Scientist: The target is the ribosome biogenesis GTP-binding protein YsxC: MIDFKKVKFITSSTEAKEGPKDNYPRVLILGRTNVGKSSLINALVGQKIAFSSKKAGKTKLLNYFLIDDSFYLVDSPGYGSTGYATKDTIQFSSMVERFLSSSTCKGILLLLDLRRNLGEDDVAFIRYLENSSHNIVTVITKADTLNQSALHKAKLEATRVGLNNPLFSDLSSKSINKIRSEIASLIKDLV

The starting minibinder is: MKPRPLTTLPDYIVAARGAKIFERIGPGANPRFAELYLKLRAGLWTEAEFEELARLVEELRRQ

All structures and binding outcomes here are predictions, with no measured affinities behind them.

The first candidate is A16Y. In the binder's first helix, A16 rests against the target's E120 and A124. What does a tyrosine do there?

Colleague: It is predicted to be helpful, and this candidate becomes the incumbent. Y16 keeps the alanine's contacts and also reaches the target's V123 and R127. The ring probably covers helix surface that a methyl group leaves open.

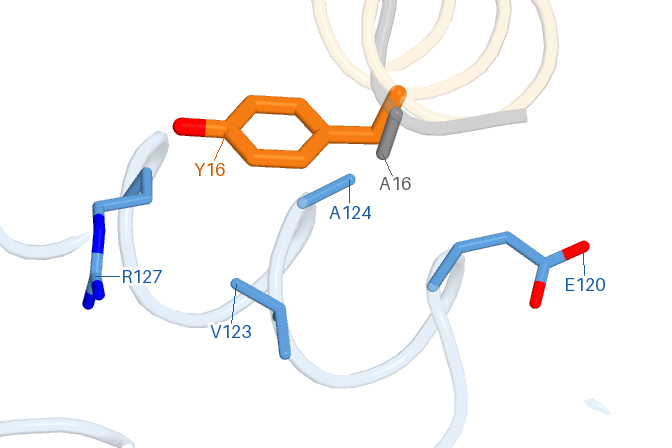
A16Y, with the old side chain in gray, the new one in orange, and target residues E120, V123, A124 and R127 in blue. Each close-up shows one of several predicted models, with close polar atoms joined by dashes; some don't hold up in repeat predictions, and the text doesn't count them.

Scientist: Next door, binder R17 lies against the target's E120 and forms a salt bridge with D121. How does R17Y fare?

Colleague: The prediction is that it is very harmful, so R17 stays. The binder can no longer be placed reliably. A neutral ring cannot replace a positive charge beside these acidic residues, which may be the reason.

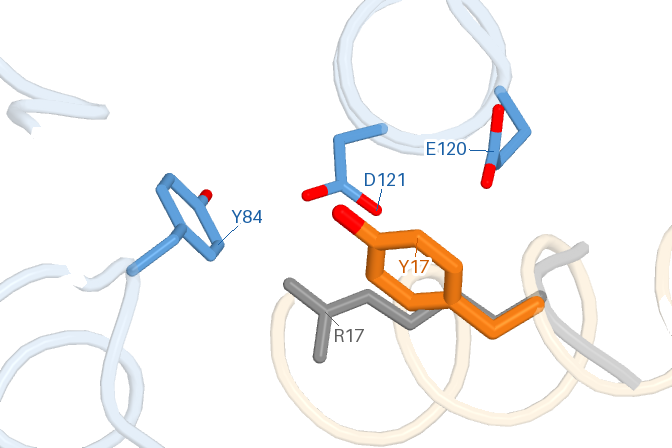
R17Y laid onto the earlier design's pose, with target residues Y84, E120 and D121.

Scientist: Binder Y12 contacts the target's A124, R127 and Y128 and hydrogen-bonds to N131. What about Y12M?

Colleague: Against the incumbent, that is predicted to be strongly harmful. No dependable binding arrangement emerges. Methionine is hydrophobic but has neither the flat ring nor the hydroxyl, and losing either could matter.

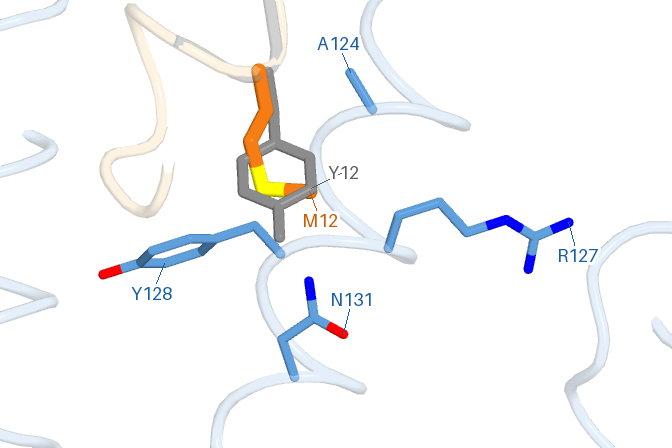
Y12M beside target residues A124, R127, Y128 and N131.

Scientist: R17H puts a histidine where arginine pairs with the target's D121. What happens?

Colleague: It is predicted to be very harmful, and the binder's position becomes uncertain. Histidine is shorter and mostly uncharged at neutral pH, so it is unlikely to sustain the salt bridge.

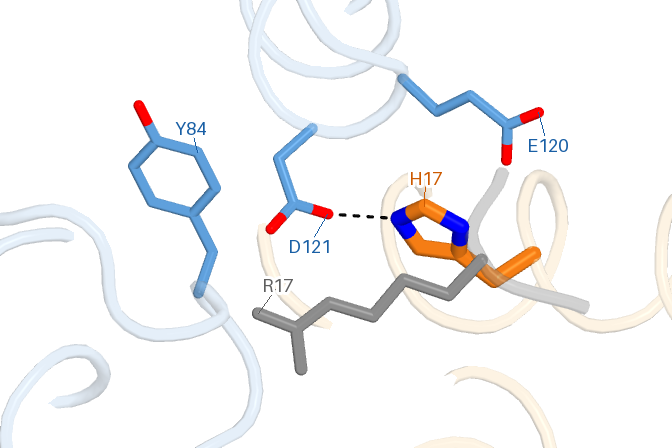
R17H with target residues Y84, E120 and D121.

Scientist: Binder T8, in the loop before the first helix, only grazes the target's Y128. How does T8L do?

Colleague: The mutation is predicted to be severely harmful, leaving no trustworthy model of the complex. That faint contact doesn't explain it. Threonine can cap the start of a helix and leucine cannot, but that is conjecture here.

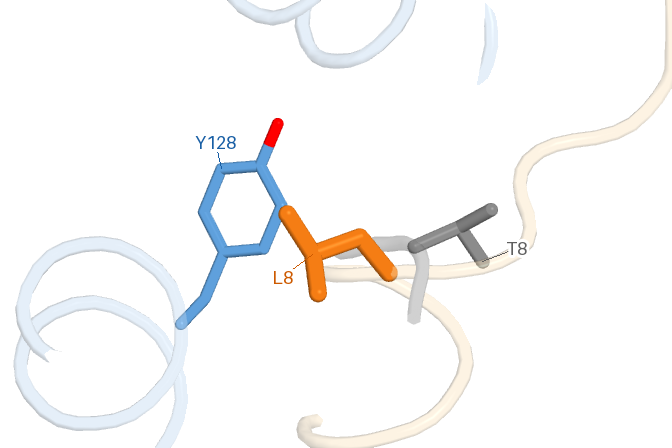
T8L overlaid on the earlier design's pose, near target residue Y128.

Scientist: Y12V places a small branched side chain where tyrosine meets the target's A124, R127, Y128 and N131. What is the verdict?

Colleague: Very harmful, according to the prediction, with no clear placement on the target. Valine probably lacks the reach, offers no side-chain hydrogen bond, and generally suits helices poorly.

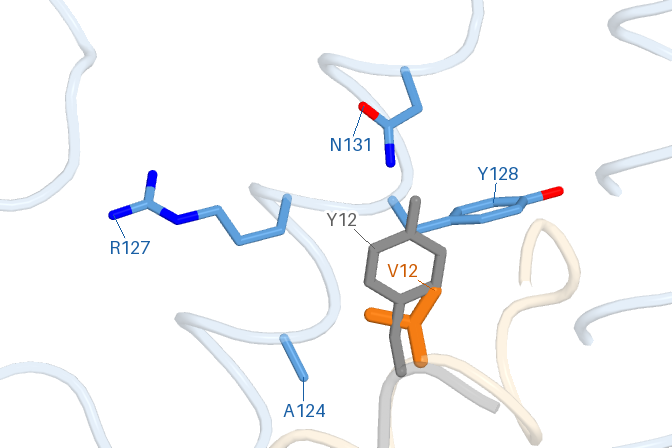
Y12V with target residues A124, R127, Y128 and N131.

Scientist: Binder L9, early in the first helix, sits against the target's S93, F125 and Y128. What follows from L9R?

Colleague: This one is predicted to be highly harmful. The complex is too uncertain to read contacts from, but a charged group would probably be costly in the largely aromatic patch that leucine covers.

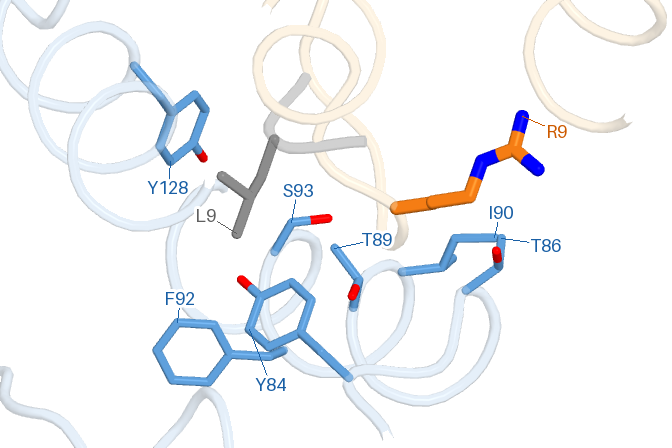
L9R laid onto the earlier design's pose, with target residues including F92, S93 and Y128.

Scientist: A turn along, binder I13 touches the target's Y84 and D121. And I13F?

Colleague: It is predicted to be harmful, so the incumbent stands. F13 keeps D121, loses Y84 and adds T89, A124 and F125, while binder P10 settles against the target's S93. The broader contact doesn't explain the setback; perhaps the bulky ring shifts how the helix sits.

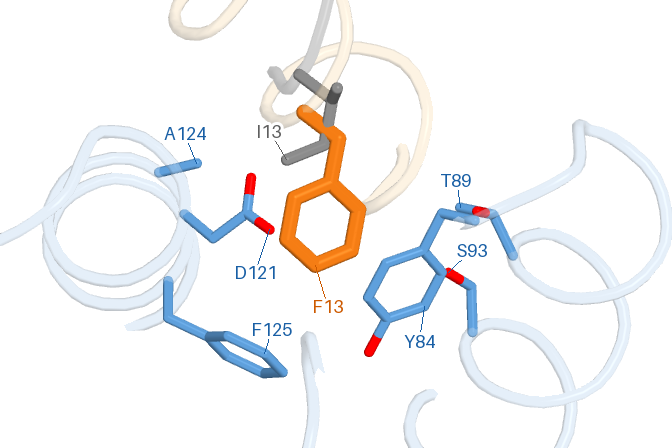
I13F among target residues Y84, T89, S93, D121, A124 and F125.

Scientist: I13M offers a flexible side chain at that same spot by the target's Y84 and D121. How does it compare with the incumbent?

Colleague: Methionine is predicted to be very harmful, and no well-defined complex results. Taken with phenylalanine, this suggests that isoleucine's compact shape matters more than hydrophobicity alone.

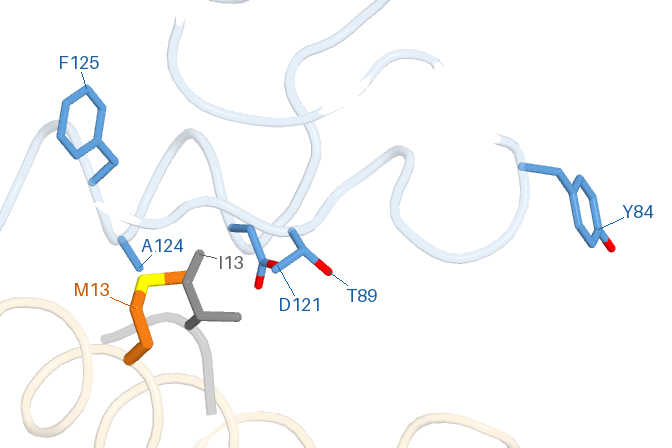
I13M with target residues Y84, T89, D121, A124 and F125.

Scientist: R17M swaps the arginine facing the target's E120 and D121 for another long side chain. What comes of it?

Colleague: A strongly harmful effect is predicted, with the binding mode left unresolved. Tyrosine, histidine and methionine differ in shape, yet all give up a dependable positive charge, so the lost salt bridge is the likeliest shared cause.

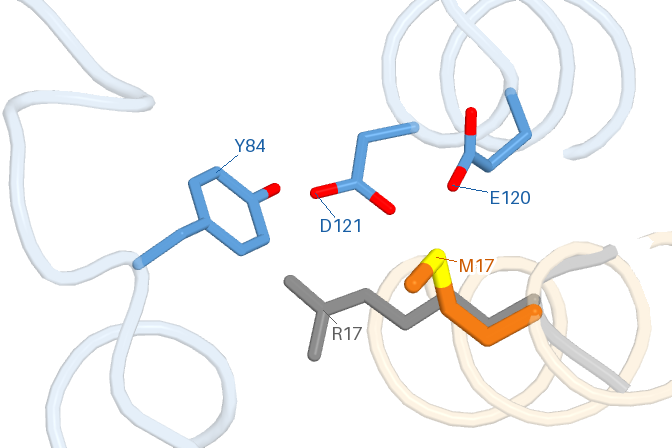
R17M superimposed on the earlier design's pose, with target residues Y84, E120 and D121.

Scientist: Binder P10, near the start of the first helix, just brushes the target's S93. What does P10N do?

Colleague: It is predicted to be very helpful, and the new incumbent carries both A16Y and P10N. N10 makes only light contact with the target's T89, I90, S93 and E97. However, binder L9 now reaches the target's V96 and E97, and its backbone hydrogen-bonds to E97, while binder I13 loses contact with the target's D121. Removing the rigid proline may let this end of the helix seat more closely.

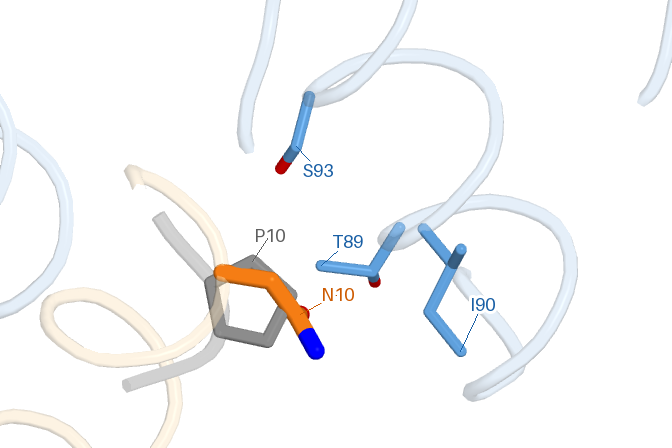
P10N near target residues T89, I90 and S93.

Scientist: Y12F removes the hydroxyl that bonds to the target's N131 and retains the ring lying against A124, R127 and Y128. How does that turn out?

Colleague: It is predicted to be very harmful. F12 still touches all those residues, but the hydrogen bond is gone. Binder L9 also loses its contacts with the target's V96 and E97, including the backbone bond, while binder I13 picks up the target's Y84, D121 and A124. The hydroxyl may hold the helix in register, which also fits the methionine and valine results.

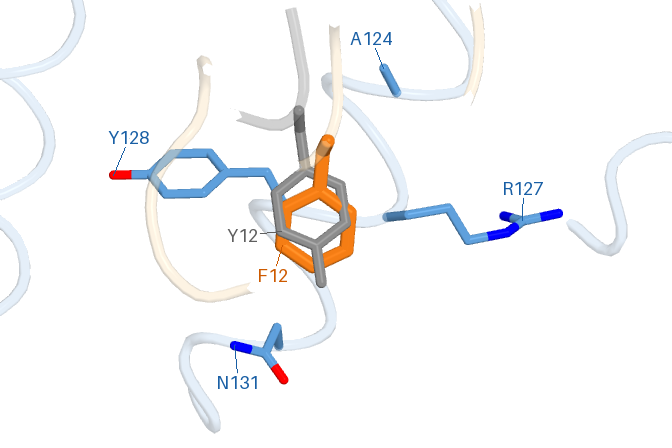
Y12F beside target residues A124, R127, Y128 and N131.

Scientist: Binder Y16 spans the target's E120, V123, A124 and R127. With N10 in place, what does Y16A do?

Colleague: Going back to alanine is predicted to be strongly harmful. A16 reaches only E120 and A124, and binder I13 also gains contact with A124. Covering V123 and R127 seems to be what the tyrosine contributes.

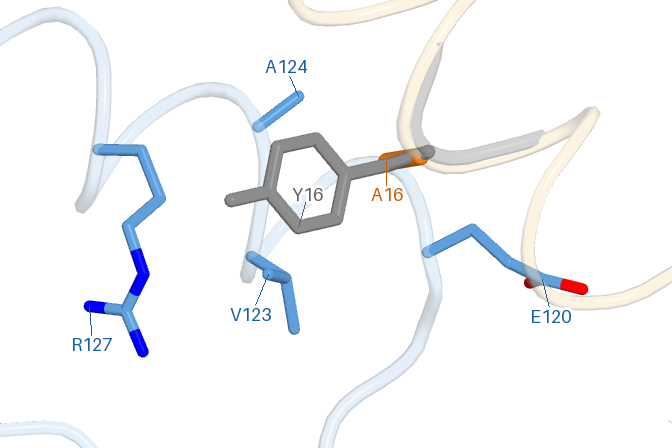
Y16A with target residues E120, V123, A124 and R127.

Scientist: And Y16T, which puts a smaller hydroxyl-bearing residue on that same patch?

Colleague: Threonine is predicted to be very harmful too, so Y16 remains. T16 touches the target's E120, V123 and A124 but misses R127. Both small residues fall short of that arginine, suggesting that the ring's reach matters.

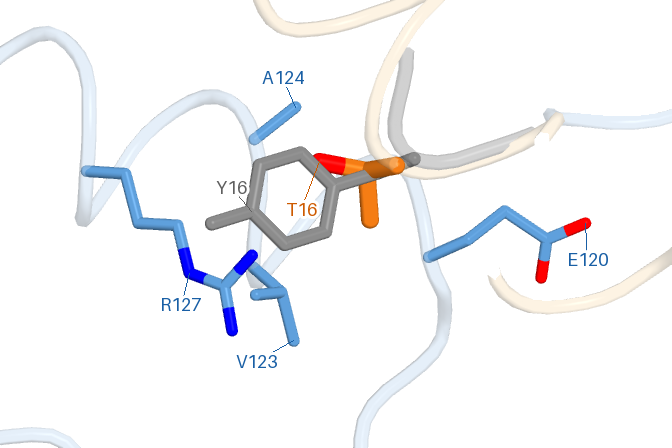
Y16T beside target residues E120, V123, A124 and R127.

Scientist: Binder D11, in the first helix, has no consistent contact with the target. What about D11E?

Colleague: That mutation is predicted to be helpful and joins the incumbent. E11 makes no lasting contact either, but E58, in the binder's third helix, gains a hydrogen bond to the target's T86. Local contacts don't explain the gain. Glutamate generally favors helices more than aspartate does, so the effect may be indirect.

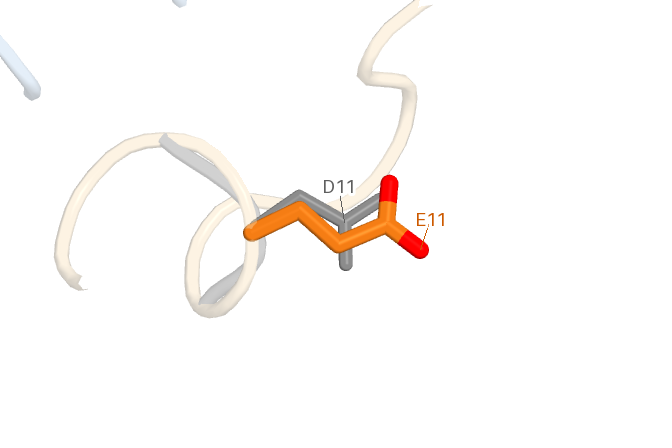
D11E, with no target residue close enough to be drawn.

Scientist: Which design is best overall?

Colleague: The one combining A16Y, P10N and D11E, which is predicted to bind far better than the start and has a confidently modelled interface: MKPRPLTTLNEYIVAYRGAKIFERIGPGANPRFAELYLKLRAGLWTEAEFEELARLVEELRRQ

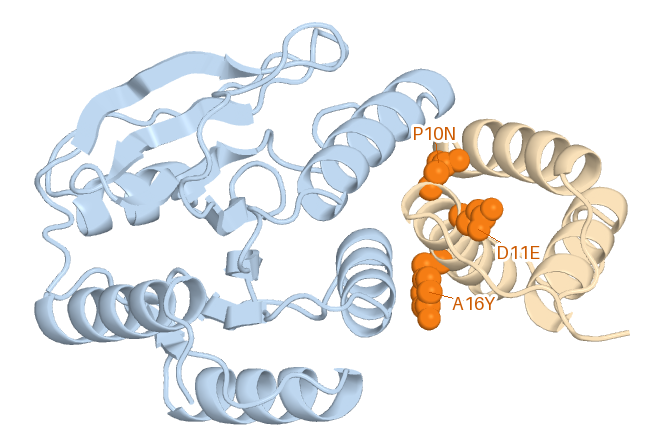
The final complex, with the target in pale blue, the binder in pale orange, and side chains that differ from the start as orange spheres.

Scientist: So what does this target want from a binder?

Colleague: The predictions favor a first helix with hydrophobic L9 against the target's V96, F125 and Y128, and its backbone bonded to E97. They favor tyrosines at binder positions 12 and 16, the former hydrogen-bonding to the target's N131 and the latter reaching R127. Compact I13 suits the space by the target's T89, and positive R17 pairs with the target's D121. Asparagine is preferred at binder position 10, and glutamate at 11.

In the final model, binder K20 also touches the target's E120, binder R61 forms a salt bridge with it, and binder E58 bonds to the target's T86, though no mutation tests these.

The predictions argue against charging position 9, neutralizing 17, dropping the hydroxyl at 12, shrinking 16, putting phenylalanine or methionine at 13, or replacing T8 with leucine.